Student: Which surface does this nanobody cover on tbc-8, the Rab GTPase-activating protein of Caenorhabditis elegans?

Target: INTKEVRRMAWPYLLGLFEWNESPESRLEQFTSQYWQDIEEWRVLEAEVRRRDEEAFRAARARKAASPVREESCDVFEDPNEPTCSQHYDRENLITLFRANLHRIDKDVERCDRNLMFFSNKDNLESLRRVMYTYVRRNLEEGYTQGMCDLLAPLLVTFEDEALTLECFSLLMLRQRGKFPQRPGMSKCLLNLRSLIQVVDPQIYALISDIDYAQALSFAFRWFLLDFKRELSYECTYKVWEVIWAAQ

Starting nanobody: EVQLVESGGRLVRTGGSLRLSCAASGFTFDWYAMGWFRQAPGKEREVVAAISWSGDSTWHADFVKGRFTISRDNAKNTVYLQMNSLKPEDTAVYYCAADFSYGEDLYTPSAYDYWGQGTQVTVSS

The two are predicted to dock like this:
């Protein structure tokens, strides 16, 4: 049994999807069934999104080439992080919101971890896209935020199972929500880092103590936003993630 | 790795025809609108034609209208430019480009994220 097989077994328990005394077989079947149902539902919406993309092309065609200026008017796309009480959008608003999110996902998926052999296979890139689409469809009030693909990709590489990946990612995202810029969790992480530096290396603390802590520690912002994902090799990232997950 | 590889450029006589191909790899081709651009020596890159993600809608610059036709084959991840009734002023390096999938700007080079290396078309008098 290799390390990847151990991780496939252990990570769902570390993330809290399963209890340690739980045998998961029927739940895995339920996740897979629900996942493909969710895909059937949003494929209808995706088809409408693609028709809207065709209409946008035709509208741009109607404008003369000498007038390339885009309208600077208020973006019709609302902030996906803004709280709404709507769990049930009317169809036109749903399509519009989904379209904006899909465009952001598509751009990030095309750029995500392209150096990795796993994602040189287009089928795996399509799997990443499907899982991300499904997550965002379930969580439209949150919407897509840049960097989500960086957190999703290692899970998909490890599990090679889209439904399990989605469920584990959903739990990972609950842990991460306090770290986004509109939440106080990032400031707390930076304050805790400053306090650790004070204990571990008072000389470095003294060097940074006359600067605002957020400015002095801005180099660490990306560490906490992505749980070190962009700073480390995949193998090192996995080890860090396992420690973080086990500590909770 | 994203790659766009143009082919088919060569020397042709005035009035001749030529078909350019651009083979795409390393990305989800049928999500993107595609464009052909050209650049003559000492001139800025200019848009020649564009095609929607599905291929159902196309646009051609006025200076090539009726002479050039853009098309695509999503099964082969390839975009084409059929060039008829060629003129000496069509002499240029021709580039294909992607990341036009949302239809917001068909015309400026900065709206396109991925570019081929180009293929030389030379039209002799």
């Amino acid at each position: 049994i290799n390390t990847k097989e151990v991780r496939r077994m252990a990570w769902p328990y570390l993330l809290g999807l399963f209890e340690w005394n739980e045998s998961p077989e029927s739940r895995l079947e339920q996740f897979t069934s629900q996942y493909w149902q969710d895909i059937e539902e949003w494929r209808v919406l995706e088809a409408e999104v693609r028709r809207r993309d065709e209409e946008a092309f035709r509208a741009a065609r109607a404008r003369k080439a000498a007038s390339p200026v885009r309208e600077e008017s208020c973006d019709v796309f609302e902030d996906p992080n803004e709280p709404t009480c709507s769990q049930h959008y009317d169809r036109e608003n749903l399509i519009t919101l989904f379209r904006a999110n899909l465009h952001r996902i598509d751009k990030d998926v095309e750029r995500c971890d392209r150096n990795l052999m796993f994602f040189s296979n287009k089928d795996n890139l399509e799997s990443l896209r499907r899982v991300m689409y499904t997550y965002v469809r379930r969580n439209l009030e949150e919407g897509y935020t840049q960097g989500m693909c960086d957190l999703l990709a290692p899970l998909l590489v490890t599990f090679e199972d889209e439904a399990l990946t989605l469920e584990c990612f959903s739990l990972l995202m609950l842990r991460q929500r306090g770290k986004f810029p509109q939440r106080p969790g990032m400031s707390k992480c930076l304050l805790n880092l400053r306090s650790l530096i004070q204990v571990v290396d008072p000389q470095i603390y003294a060097l940074i103590s006359d600067i605002d802590y957020a400015q002095a520690l801005s180099f660490a912002f990306r560490w906490f936003l992505l749980d070190f994902k962009r700073e480390l090799s995949y193998e090192c990232t996995y080890k860090v993630w396992e420690v973080i997950w086990a500590a909770q | 790795e994203v790659q766009l590889v143009e082919s088919g450029g060569r020397l042709v006589r005035t009035g001749g025809s030529l078909r350019l191909s651009c083979a795409a790899s390393g990305f989800t081709f049928d999500w993107y609108a595609m464009g052909w651009f050209r650049q003559a020596p000492g001139k800025e890159r200019e848009v020649v034609a564009a095609i929607s993600w599905s291929g159902d809608s196309t646009w051609h610059a006025d200076f090539v209208k009726g002479r050039f036709t853009i098309s695509r084959d999503n099964a082969k991840n390839t975009v084409y430019l059929q060039m008829n009734s060629l003129k000496p002023e069509d002499t240029a390096v021709y580039y294909c480009a992607a990341d036009f999938s949302y239809g917001e700007d068909l015309y400026t080079p900065s709206a396109y994220d991925y570019w081929g290396q180009g293929t030389q078309v030379t039209v002799s008098s």

Tutor: It covers a largely helical, highly charged face with an aromatic patch at the target's Phe57. Numbering runs sequentially along each chain, with no antibody scheme. Every structure and outcome here is computed, and none is confirmed by experiment.

Student: The first trial puts asparagine in place of the binder's Ser52 and aspartate in place of Trp59, both in CDR2. Ser52 hydrogen-bonds to target Glu54 and touches Phe57, while Trp59 lies against target Arg61. Is affinity likely to rise or fall?

Tutor: It is predicted to fall sharply, so the starting design stays. No reliable pose emerges. Asparagine may crowd a tight site, or aspartate may sacrifice useful packing, but neither effect is isolated.

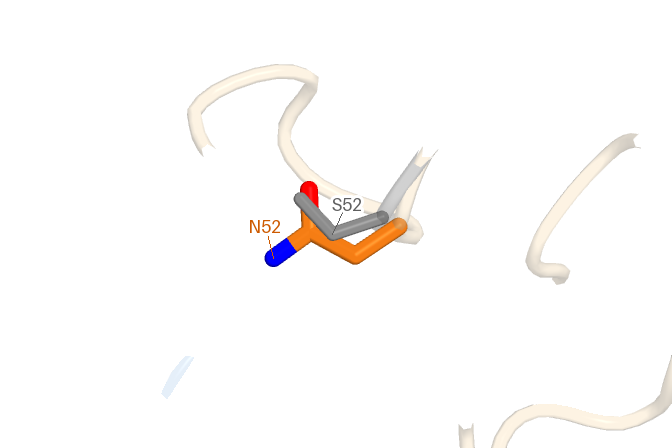
Asparagine in place of Ser52, with the old binder overlaid on the new pose, the old side chain gray, the new orange and no target residue (otherwise blue) near enough to draw. In every panel, a dashed line is a polar contact in that particular model; the text follows the consensus of the predictions, so the two can differ.

Student: Binder Asp56 sits near the like-charged target Glu54. Does glycine in its place leave binding unchanged?

Tutor: Yes, predicted binding is about the same, and Asp56 stays. Glycine only grazes Glu54, so the repulsion it removes probably costs little.

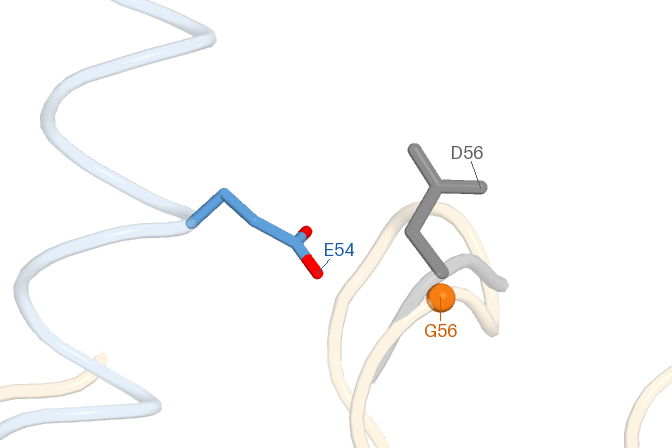
Glycine in place of Asp56, beside target Glu54.

Student: In CDR1, Gly26 hydrogen-bonds through its backbone to target Arg114, and Thr28 bonds to target Glu110. What follows from glutamate in place of Gly26 and arginine in place of Thr28?

Tutor: Modelled binding becomes stronger, making this the running best. Glu26 only brushes Glu110, while Arg28 forms a salt bridge with target Glu126 and rests against Arg129 despite their like charges. The bridge may help, though the gain belongs to the pair.

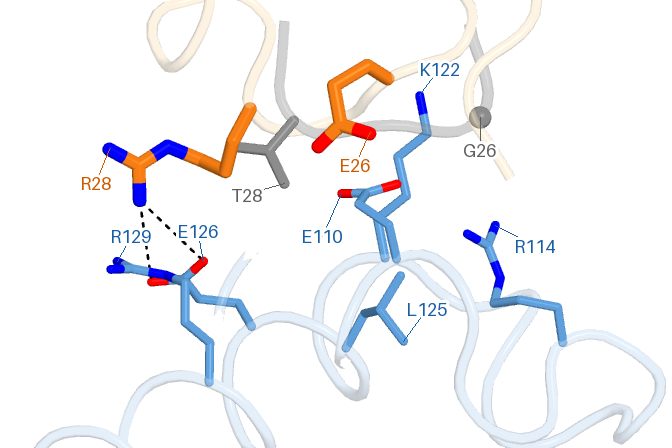
Arginine in place of Thr28 and glutamate in place of Gly26, with target Glu110, Arg114, Glu126 and Arg129.

Student: Tyr107 in CDR3 touches target Ala60 and Lys64 and hydrogen-bonds to the Ala60 backbone. Does tryptophan in its place give the target a stronger partner?

Tutor: Yes, a stronger one in the prediction, and it is carried forward. Tryptophan loses that bond but spans target Ala60, Arg61 and Lys64, so its broader ring may pack better here.

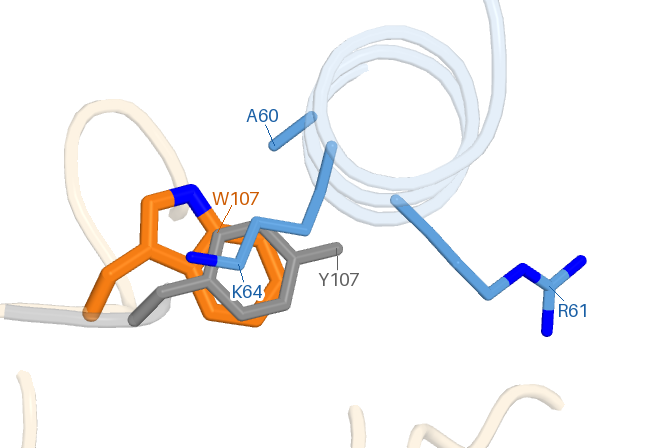
Tryptophan in place of Tyr107, with target Ala60, Arg61 and Lys64.

Student: Ala98 in CDR3 has no lasting target contact. With arginine in its place, is binding stronger or weaker?

Tutor: Neither; it is computed to be about equal, and alanine stays. Arg98 forms a salt bridge with target Glu110, but binder Glu26 and Arg28 each lose one, which may cancel the benefit.

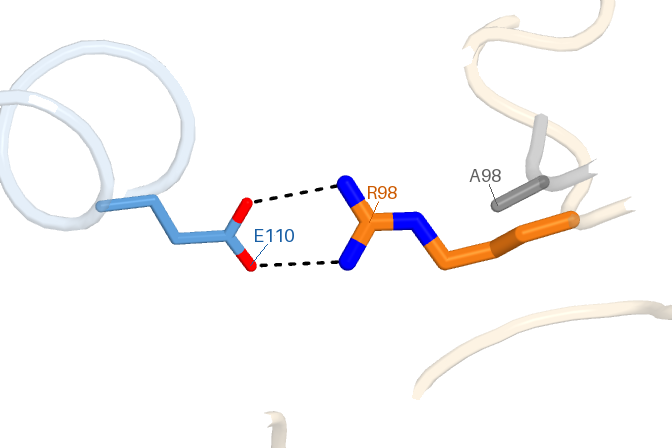
Arginine in place of Ala98, with target Glu110.

Student: What's the verdict on glycine in place of Glu26, glutamate in place of Asp56 and tyrosine in place of Trp107? On the target, Glu26 now pairs with Arg114, Asp56 neighbours Glu54, and Trp107 covers Ala60, Arg61 and Lys64.

Tutor: Neutral for predicted binding, so none is kept. The Arg114 bridge goes, Glu56 gains one to target Arg58, and Tyr107 hydrogen-bonds to the target's backbone. Gains and losses may balance.

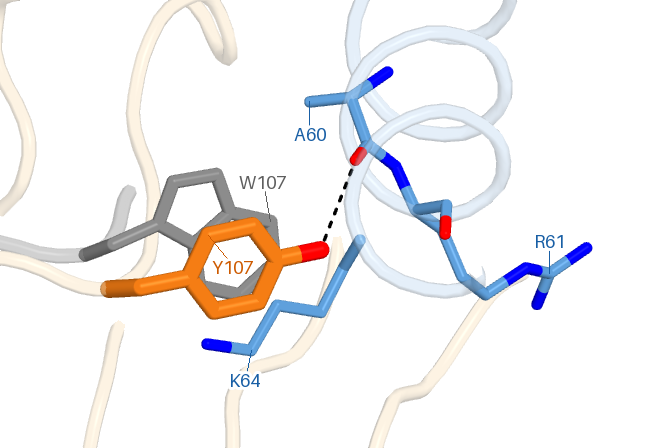
Tyrosine in place of Trp107, with target Ala60, Arg61 and Lys64.

Student: The next trial puts histidine in place of Tyr32, serine in place of Phe63, glutamate in place of Phe100, phenylalanine in place of Leu106 and tyrosine in place of Trp107. Tyr32 in CDR1 skims target Asp106 and Glu110, and framework Phe63 makes no stable contact. In CDR3, Phe100 meets target Lys107 and Glu110, Leu106 meets Phe57, and Trp107 sits as before. Is affinity likely to rise or fall?

Tutor: It is predicted to rise slightly, and all five enter the running best. Phe106 covers target Phe57, Ala60 and Arg61, while Tyr107 keeps Ala60 and Lys64. His32 grazes Glu110, and Ser63 stays off the interface. Wider packing at 106 may outweigh placing Glu100 near the acidic Glu110, but no substitution earns the credit alone.

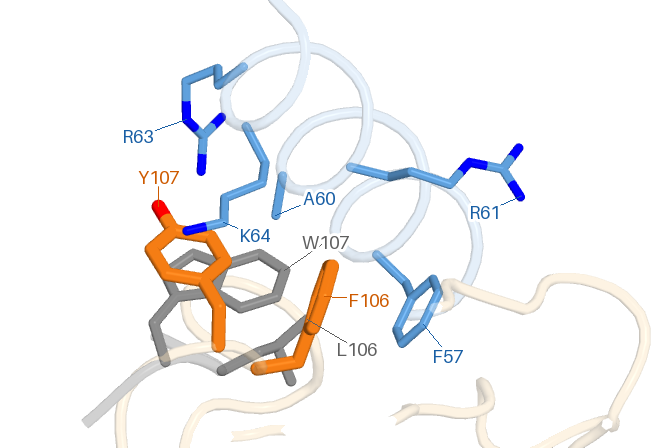
Tyrosine in place of Trp107 and phenylalanine in place of Leu106, with target Phe57, Ala60, Arg61 and Lys64.

Student: Glu26 pairs with target Arg114, Phe27 leans on target Glu110, and Asp105 in CDR3 has no steady partner. Is binding unchanged with glycine in place of Glu26, tyrosine in place of Phe27 and glutamate in place of Asp105?

Tutor: Yes, essentially unchanged as modelled, so none is kept. Tyr27 nestles among target Val109, Leu125, Glu126 and Arg129, hydrogen-bonding to the last two. Gly26 makes a backbone bond to target Lys122, and Glu105 stays free. Losing the Arg114 bridge and some of binder Arg28's contacts may offset this.

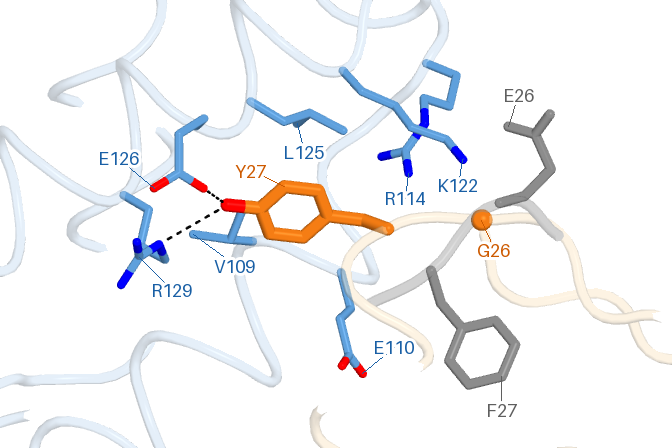
Tyrosine in place of Phe27 and glycine in place of Glu26, with target Val109, Arg114, Lys122, Leu125, Glu126 and Arg129.

Student: What follows from tyrosine in place of Phe27 together with phenylalanine in place of Trp31, which lies against target Glu46 and Arg50?

Tutor: No real change in expected binding, and the running best stands. Phe31 keeps both contacts, suggesting a smaller ring suffices. Tyr27 bonds to target Glu126, but binder Arg28 again loses contacts.

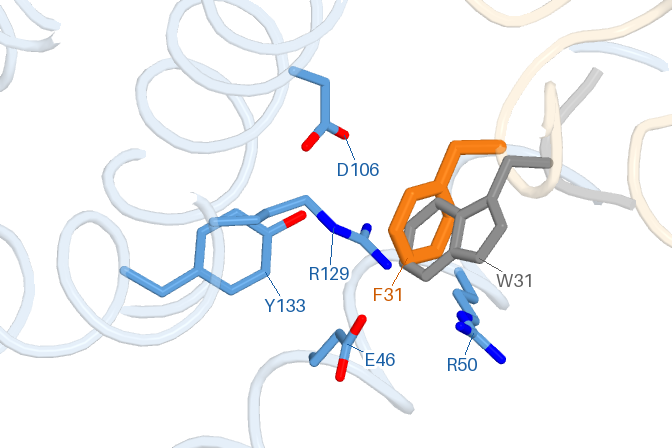
Phenylalanine in place of Trp31, with target Glu46 and Arg50.

Student: Does tyrosine alone in place of Phe27, the ring against target Glu110, make a stronger partner?

Tutor: No, an equivalent one by prediction, so it is not adopted. Tyrosine adds packing with target Val109, Leu125 and Glu126, but the binder's links to target Arg114 and Tyr133 disappear, perhaps an even trade.

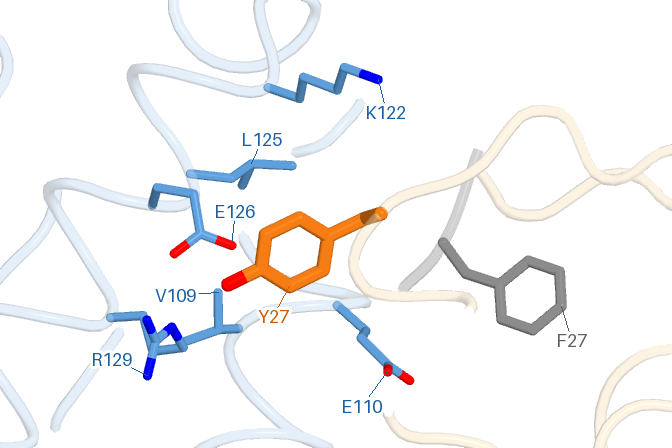
Tyrosine in place of Phe27, with target Val109, Glu110, Leu125 and Glu126.

Student: Now take tyrosine in place of Phe27, phenylalanine in place of Trp31 and arginine in place of Ala98. The old rings touch target Glu110, Glu46 and Arg50, and the alanine is unengaged. Stronger or weaker?

Tutor: Slightly stronger in the model, and this becomes the running best. Tyr27 fits against target Val109, Lys122, Leu125 and Glu126, bonding to Glu126, Arg129 and the Leu125 backbone. Phe31 meets target Arg50, Asp106 and Arg129, and Arg98 pairs with Glu110. These substitutions give no gain in their earlier trials, so the small benefit may depend on combining them.

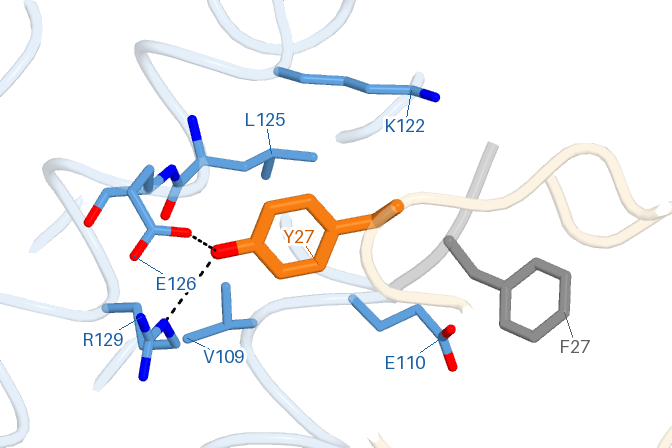
Tyrosine in place of Phe27, with target Val109, Lys122, Leu125, Glu126 and Arg129.

Student: Glu26 now sits near target Glu110 and makes a backbone bond to Lys122. What's the verdict on phenylalanine in place of Glu26, plus asparagine in place of Phe31, whose contacts you just named?

Tutor: Neutral; computed binding holds, and neither is kept. Phe26 hardly reaches Glu110. Asn31 hydrogen-bonds to target Arg50 and Asp106, so polar contacts may stand in for ring packing.

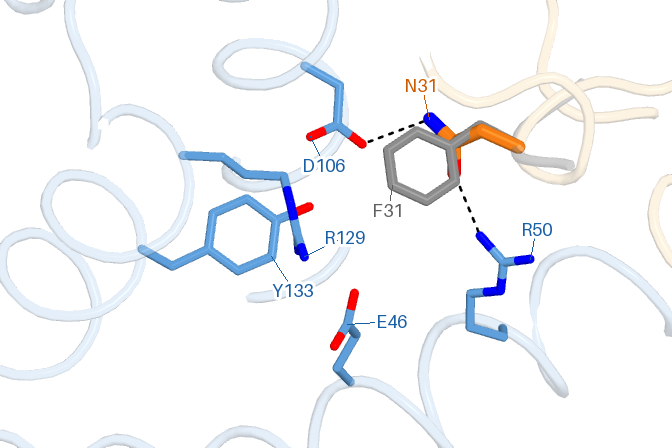
Asparagine in place of Phe31, with target Arg50, Asp106 and Arg129.

Student: Tyr102 in CDR3 rests on target Asp53 and His103, while binder Asp105 remains free. With lysine in place of Tyr102 and asparagine in place of Asp105, is affinity likely to rise or fall?

Tutor: Likely neither; predicted affinity holds, and the running best stays. Lys102 keeps both contacts despite approaching the positive target Arg50, perhaps because its long chain packs as the ring does. Asn105 just brushes target Arg63.

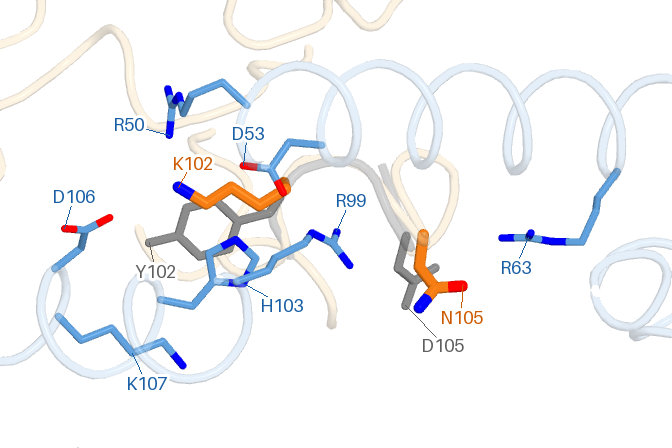
Lysine in place of Tyr102 and asparagine in place of Asp105, with target Arg50, Asp53, Arg63 and His103.

Student: Is binding unchanged with glycine in place of Glu26, tryptophan in place of Phe31 and tyrosine in place of His60? Glu26 bonds to target Lys122, Phe31 touches target Arg50, Asp106 and Arg129, and framework His60 has no regular contact.

Tutor: Yes, about the same in the prediction, so none is kept. Gly26 grazes target Arg114, Trp31 meets Glu46 and Arg50, and Tyr60 stays clear. Binder Tyr27 loses contacts, for which new salt bridges elsewhere may compensate.

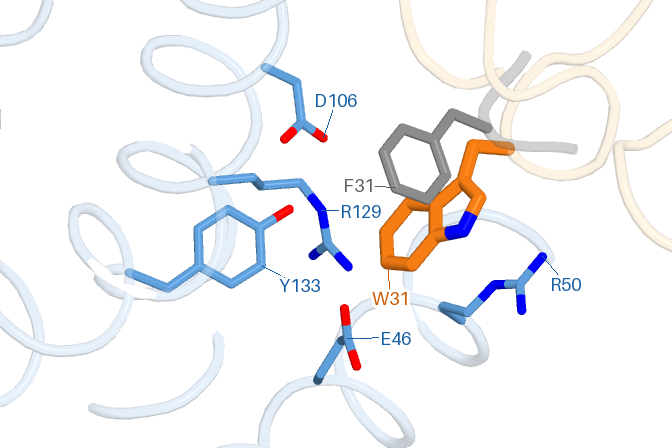
Tryptophan in place of Phe31, with target Glu46, Arg50, Asp106 and Arg129.

Student: Which design is best overall, and what does this target want?

Tutor: The best carries Glu26, Tyr27, Arg28, Phe31, His32, Ser63, Arg98, Glu100 and Phe106. Its modelled interface is confident, and its predicted binding far exceeds the start's.

Final design: EVQLVESGGRLVRTGGSLRLSCAASEYRFDFHAMGWFRQAPGKEREVVAAISWSGDSTWHADSVKGRFTISRDNAKNTVYLQMNSLKPEDTAVYYCARDESYGEDFYTPSAYDYWGQGTQVTVSS

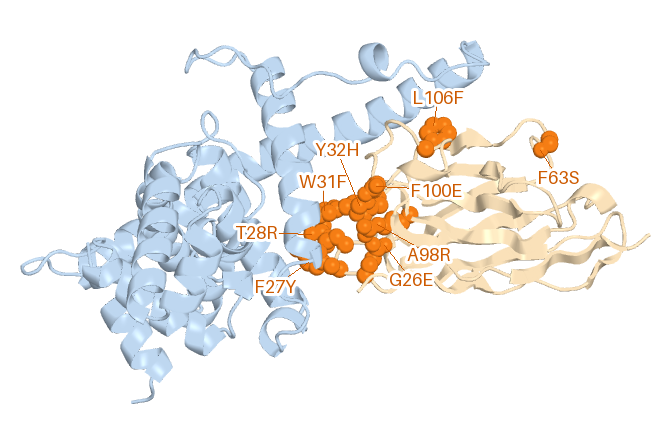
The final complex, with the target pale blue, the binder pale orange and side chains that differ from the start as orange spheres.

Tutor: The predictions favor a CDR2 with small hydroxyl side chains at 52, 54 and 57 around target Glu54, and tryptophan at 59 against Arg61. They favor aromatic rings at binder 106 and 107 along the target's Phe57 to Lys64 stretch. In combination with other substitutions, they also favor arginines at 28 and 98 facing target Glu126 and Glu110, and tyrosine at 27 beside Leu125. Binder positions 26, 31, 56, 102 and 105 appear more tolerant. They argue against putting asparagine at 52 together with aspartate at 59, and against counting on a new contact that displaces existing ones.